Side-chain changes in a minibinder against a Propionibacteriaceae transcriptional regulator

The target is the transcriptional regulatory protein, C-terminal domain protein, from Propionibacteriaceae.

Target sequence: MAHVLFVCPAGLIPPENLVLLQHELVVAANGTEALNNLEITDAVVVDAREELAAARSSCQVLAAVGVEEPVMLLVAPESLSVVSPEWGIDDLILESARPAEWELRLRLLIAPHAHSTLSSGSIEIDESACTATVDGNQLDLTYTEFELLKFLVAHPGRVLSREELLKNVWGYDYYGGTRTVDVHVRRLRAKLSTEYDQCIGTVRNVGYRFDPRA

Starting binder sequence: SPFFRETRERLIDIYNSKMSAEKAFSLLRKIFREVEREYDDKQGLPEFKELIKLLFDTAQKHIKLSQ

Predicted complex (target, then binder):
């Protein structure tokens, strides 16, 4: 059983083949109601069977504000060509989908991804818990330190420039300079201890590299 | 609360700004996470609902401007 938030700008009722599943359905008329109900939500279904512009706006707002819950778009077959990556959805499903397809797609959408646990050497990242361990000992990281470590561990052996790190960890529009990357790498190394701080290598005049065997 | 007043002013500034949609969304994502954290067990409060409505309206405005 999952908690599914059904966002219906056109006011249509949820498809019977979804209702037949034994999920908890919460209906929201718009994106504001959807945002108010996310705490207990496992997945969001945005109804785009009608009122495509309103459905698109709802999807785009959810993506723009960084909603972490997965978003599935419910579409009519005639509307498939209108949907594009800029809608910011994680999956789609047709109105004609049978209960088994609904159940499968929701299960795949909600299930922890294989990437929810990243490991490289003695370092393990739990993406869903936002925690990291070294040799099974939990690190006391700030959110930014966690995101920095996660990004480095996800790209082992690759030299990541300060600009690349800034964009992917701090975001496109960070106001500070690249110096904050250096400060946070220094903090992160200190928290890894002397045994593992060498896993984050400096590449002079370029950036940083994660090497699990350092 | 001081968090509510400060956050509301930040959202109003973003709403009225001529910044790029990309910049606006980056700021809104950060603010949304801060609001979720601040009101983790208090989402029934009028303050939370007001911030969420303003956040949504601000995002929607910048999406529309980018089209």
């Amino acid at each position: 059983m999952a908690h599914v938030l059904f966002v219906c700008p056109a006011g249509l009722i949820p498809p019977e083949n979804l209702v037949l599943l034994q999920h908890e359905l919460v209906v929201a008329a718009n994106g504001t109601e959807a945002l108010n109900n996310l705490e207990i939500t496992d997945a969001v279904v945005v109804d785009a069977r009608e009122e495509l512009a309103a459905a698109r706006s709802s999807c785009q707002v959810l993506a723009a504000v960084g909603v972490e819950e997965p978003v599935m778009l419910l579409v009519a077959p005639e509307s498939l060509s209108v949907v594009s990556p800029e809608w910011g959805i994680d999956d789609l499903i047709l109105e004609s989908a049978r209960p088994a397809e609904w159940e499968l797609r929701l299960r795949l959408l909600i299930a922890p991804h294989a990437h929810s646990t990243l490991s490289s050497g003695s370092i393990e990242i739990d993406e869903s818990a936002c925690t990291a361990t070294v040799d099974g000992n939990q690190l006391d990281l700030t959110y930014t330190e966690f995101e920095l470590l996660k990004f480095l561990v996800a790209h082992p052996g690759r030299v990541l420039s300060r600009e690349e790190l800034l964009k992917n960890v701090w975001g496109y529009d960070y106001y500070g300079g690249t110096r904050t990357v250096d400060v946070h790498v220094r903090r992160l190394r200190a928290k890894l201890s002397t045994e593992y701080d060498q896993c984050i290598g400096t590449v002079r005049n370029v950036g940083y590299r994660f090497d699990p065997r350092a | 609360s001081p968090f509510f007043r400060e956050t509301r002013e930040r959202l109003i500034d973003i709403y009225n700004s001529k910044m790029s949609a990309e910049k606006a969304f980056s700021l809104l994502r950060k603010i949304f996470r801060e609001v979720e954290r601040e009101y983790d067990d208090k989402q029934g409060l009028p303050e939370f609902k007001e911030l969420i409505k303003l956040l949504f309206d601000t995002a929607q405005k910048h999406i529309k401007l980018s089209q």

All structures and binding outcomes here are predicted by computation, not measured.

The first variant changes Lys23 to Ile in the binder's second helix and Ile63 to Thr in its third: predicted binding deteriorates versus the incumbent, the best design so far, which here is the start. Neither design can be placed reliably on the target, so contacts cannot explain the loss, and neither change can be blamed alone.

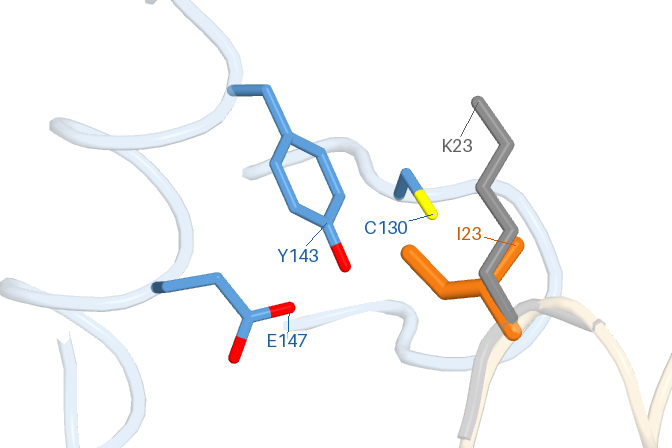
Lys23 to Ile near target Cys130, Tyr143 and Glu147, with the old side chain gray, the new one orange and target residues blue. Each close-up shows one of several predicted models, with close polar atoms joined by dashes; only those that persist from model to model count as bonds in the text.

Carrying Arg29 to Met in its second helix, the design is probably a weaker binder than the incumbent. A positive side chain becomes a neutral, hydrophobic one, but the docking remains too uncertain to say why that matters. Arg29 stays.

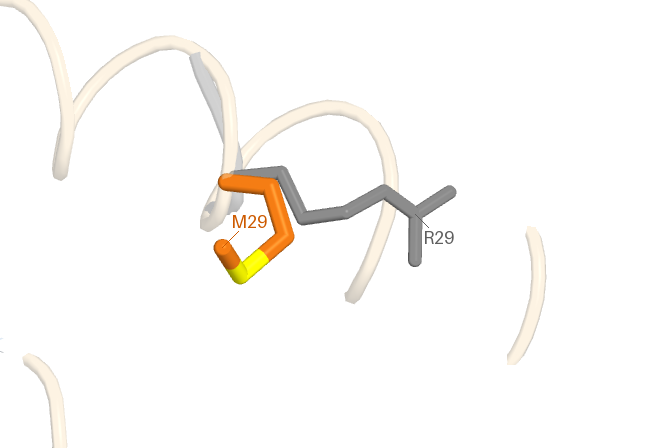
Arg29 to Met, with no target residue near enough to be drawn.

With Phe32 to Trp in place in the second helix, predicted binding is weaker than for the incumbent. Tryptophan has the bulkier ring system, though without a dependable model of either complex no clash can be identified. The start remains the incumbent.

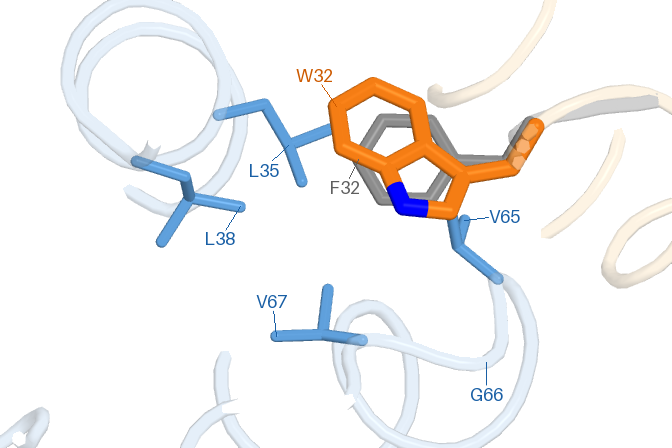
Phe32 to Trp among target Leu35, Leu38, Val65, Gly66 and Val67.

Think of Asp40 to Arg, in the loop between the binder's second and third helices, as a large upgrade to predicted binding. The binder now takes a well-defined position, in which Arg40 just grazes target Glu39. So light a contact hardly explains the gain, but replacing a negative charge with a positive one near that glutamate plausibly relieves repulsion. This variant becomes the incumbent.

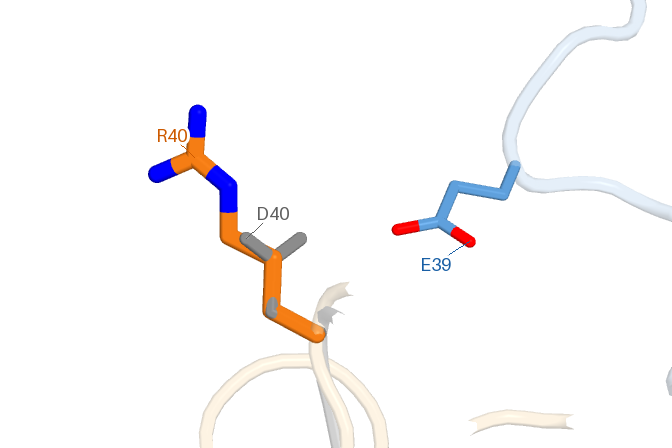
Asp40 to Arg beside target Glu39.

Modelled binding by the Arg33 to Asp variant trails far behind that of the incumbent. From the second helix, Arg33 hydrogen-bonds to the backbone of target Gly66 and lies against target Glu68, forming a salt bridge. With aspartate the binder has no reliable placement, probably because a short, negative side chain cannot replace those interactions and would repel the glutamate. Arg33 is kept.

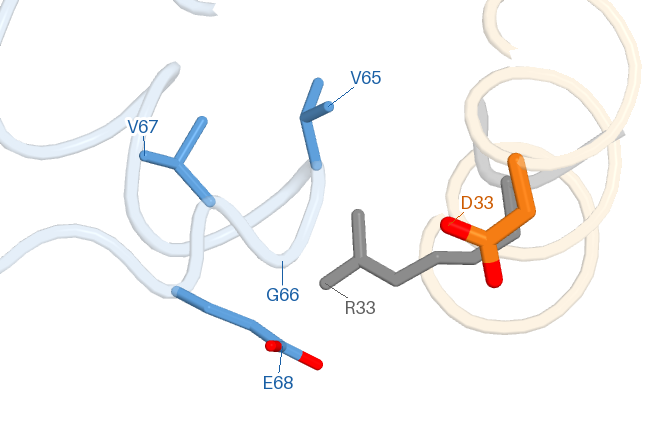
Arg33 to Asp with target Val65, Gly66, Val67 and Glu68.

Once Leu55 to Asn is introduced in the third helix, the design is predicted to become a much weaker binder. Leu55 rests against target Val65, whereas the asparagine variant no longer docks convincingly. A polar amide may disrupt hydrophobic packing, either at the interface or between the binder's own helices. Leucine stays.

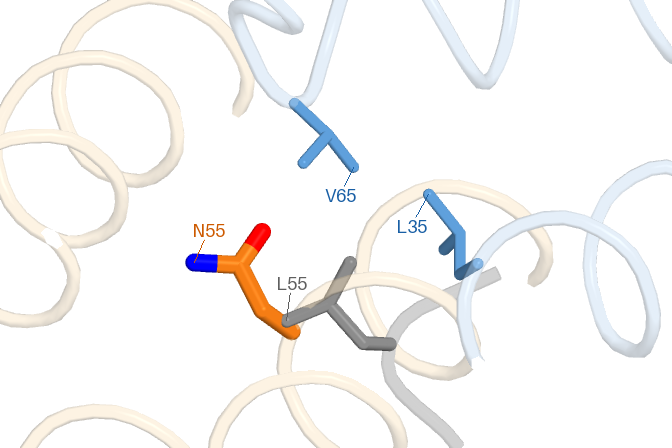
Leu55 to Asn near target Leu35 and Val65.

Gln67 to Tyr, at the binder's C-terminus: computed binding deteriorates versus the incumbent. The glutamine only brushes target Gln60, and the tyrosine makes similarly faint contact with target Arg56 and Gln60. The binder also shifts, bringing its Ser26 against target Tyr172. These contacts offer no clear reason for the loss, and the change is dropped.

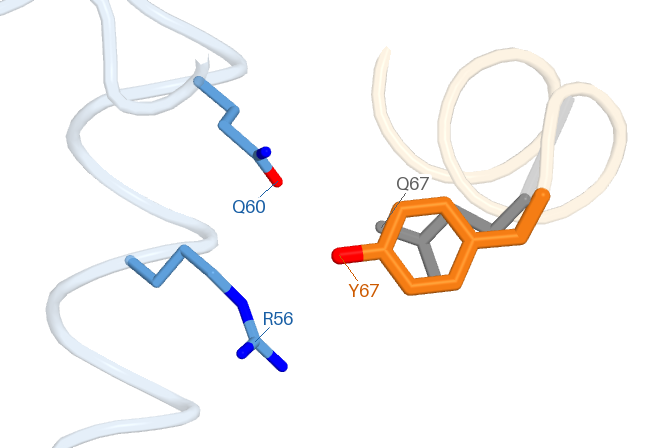
Gln67 to Tyr near target Arg56 and Gln60.

Carrying Phe32 to Leu, the design is probably a far weaker binder than the incumbent. Phe32 sits on a hydrophobic patch formed by target Leu35, Leu38, Val65 and Val67, and with leucine the binder's placement becomes uncertain. Since tryptophan also fares worse, albeit in the starting design, the patch seems to favor the size and shape of a phenyl ring over hydrophobicity alone. Phe32 is retained.

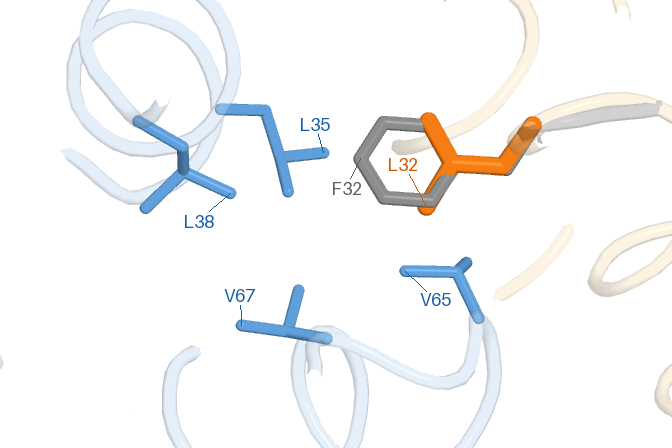
Phe32 to Leu among target Leu35, Leu38, Val65 and Val67.

With Arg33 to Val in place, binding is expected to be much weaker than for the incumbent. The arginine's links to target Gly66 and Glu68 vanish, valine finds no lasting partner, and the binder moves. Valine is uncharged, so repulsion cannot explain both this result and the aspartate one. The likelier common cause is the loss of arginine's reach and positive, hydrogen-bonding tip. The incumbent stands.

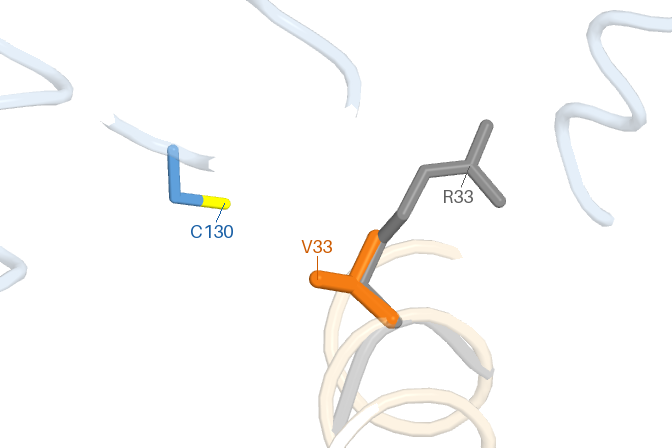
Arg33 to Val near target Cys130.

Think of Asp41 to Gly, in the binder loop next to Arg40, as an upgrade to predicted binding. Asp41 makes a backbone hydrogen bond to target Glu39 but holds its own negative charge close to that residue. Glycine keeps the bond without the charge, which may explain the gain. The binder also resettles: its Lys23 meets target Tyr172, its Leu27 meets target Asp173, and its Lys30 hydrogen-bonds to the backbone of target Trp170. Gly41 is carried forward.

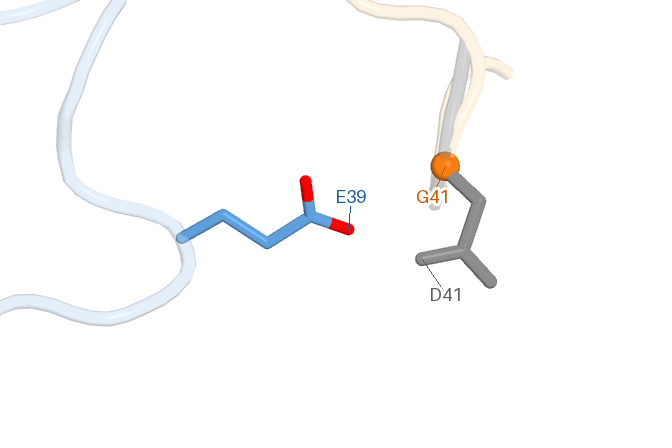
Asp41 to Gly beside target Glu39.

Predicted binding by the Glu36 to Arg variant surpasses that of the incumbent. Glu36, in the second helix, has no consistent contact with the target, whereas arginine lies along target Leu38 and forms a salt bridge with target Glu69. Its hydrocarbon stem and positive tip appear well suited to a place where hydrophobic and acidic surfaces meet. Although binder Lys23 loses touch with target Tyr172, this variant is the new incumbent.

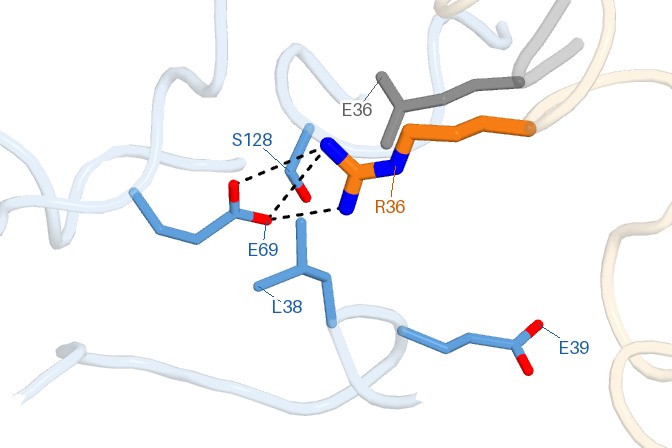
Glu36 to Arg with target Leu38, Glu39, Glu69 and Ser128.

Once Arg29 to Lys is introduced, the modelled binder becomes neither tighter nor weaker. Lysine keeps the positive charge and the packing against target Val65 and Gly66, and adds target Ala64. Elsewhere, binder Arg37 trades a hydrogen bond to the backbone of target Leu141 for contact with target Tyr143, and binder Leu55 leaves target Val65. The gains and losses may simply cancel, and the incumbent is unchanged.

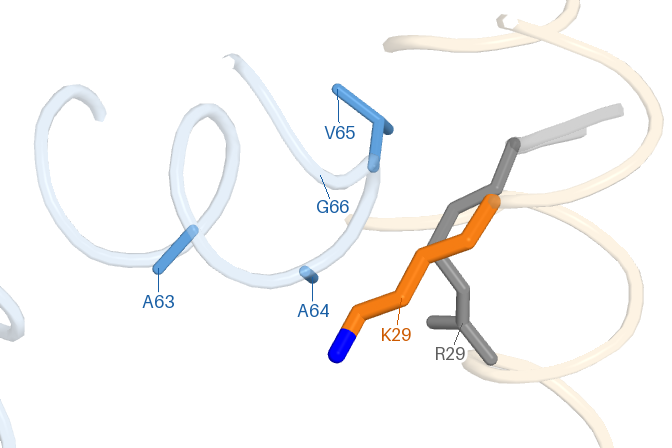
Arg29 to Lys with target Ala63, Ala64, Val65 and Gly66.

Arg29 to Lys together with Phe56 to Ala, in the third helix: predicted binding improves over the incumbent. Lys29 again adds target Ala64. Phe56 lies against target Gly31, Thr32, Leu35 and Val61, while alanine reaches only Thr32. Because Lys29 alone is neutral, the gain probably comes from Ala56, at least in this pairing. The smaller contact does not itself explain the result, though the ring may have crowded the interface. Binder Leu55 again leaves target Val65, which suggests that the earlier asparagine disturbs more than that contact. Both changes are carried forward.

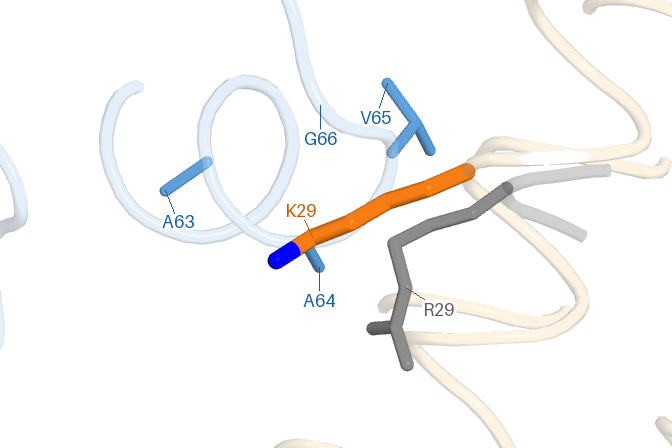
Arg29 to Lys in the paired variant, with target Ala63, Ala64, Val65 and Gly66.

Carrying Arg33 to Lys and Arg37 to Phe, both in the second helix, the design is probably a weaker binder than the incumbent. By this stage Arg33 has different partners, touching target Cys130 and forming a salt bridge with target Glu147, close to the like charge of target Lys150. Lys33 instead pairs with target Glu68 and rests on target Tyr143. Arg37 hydrogen-bonds to the backbones of target Cys130 and Leu141, while Phe37 lies against those residues and target Thr142, Tyr143 and Phe146. Broader packing may not repay the lost hydrogen bonds, but the effects of the two changes cannot be separated. Neither is kept.

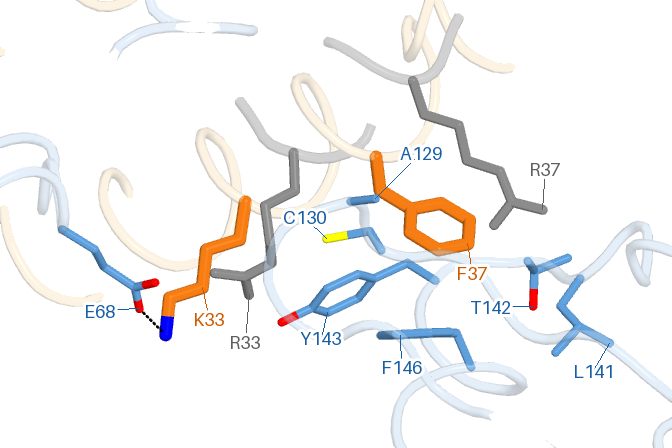
Arg33 to Lys and Arg37 to Phe, with target residues including Glu68, Cys130, Leu141, Tyr143 and Phe146.

With Leu28 to Met in place in the second helix, computed binding is about the same as for the incumbent. Leucine skims target Ala64 and Val65, methionine skims only Val65, and binder Leu55 regains its contact with that valine. A position so marginal to the interface apparently accepts either hydrophobic side chain. Leu28 stays.

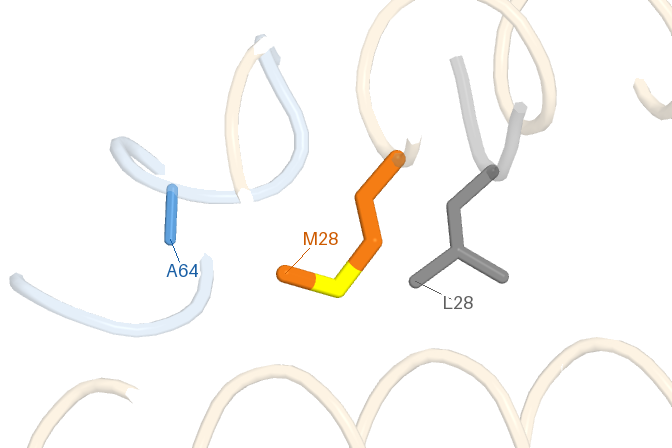
Leu28 to Met near target Ala64.

The best design overall combines Arg29 to Lys, Glu36 to Arg, Asp40 to Arg, Asp41 to Gly and Phe56 to Ala. Its interface is modelled with confidence, and it is predicted to bind far better than the start.

Final binder sequence: SPFFRETRERLIDIYNSKMSAEKAFSLLKKIFREVRREYRGKQGLPEFKELIKLLADTAQKHIKLSQ

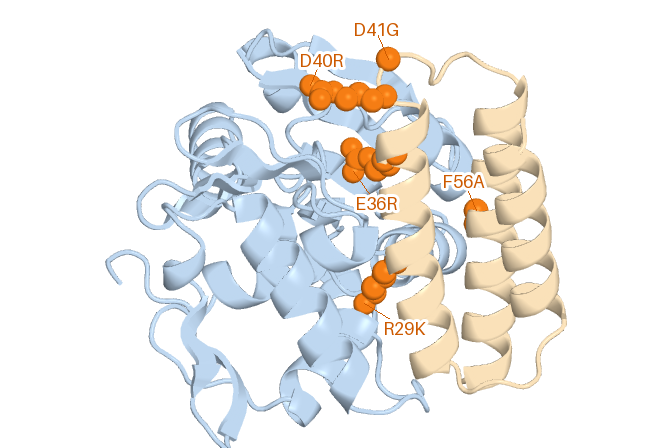
The whole final complex, with the target pale blue, the binder pale orange and the side chains that differ from the start as orange spheres.

The predictions favor a binder whose second helix sets Phe32 on the hydrophobic patch of target Leu35, Leu38, Val65 and Val67, with long, positive side chains around it. Binder Arg33 pairs with target Glu147, Arg36 pairs with target Glu69, and Arg37 hydrogen-bonds to the target backbone at Cys130 and Leu141. Either lysine or arginine serves at binder position 29, against target Val65 and Gly66. In the binder loop facing target Glu39, Arg40 and Gly41 are preferred. The third helix adds packing, with binder Phe48 and Ile52 against target Asn36, a small Ala56 against target Thr32, and binder Gln60 and Ile63 against target Val61.

The same predictions argue against acidic side chains at binder positions 33, 36, 40 and 41, valine at 33, leucine or tryptophan at 32, asparagine in place of the hydrophobic Leu55, and tyrosine at 67. At position 56, at least alongside Lys29, they favor alanine over phenylalanine, even though the ring touches more of the target.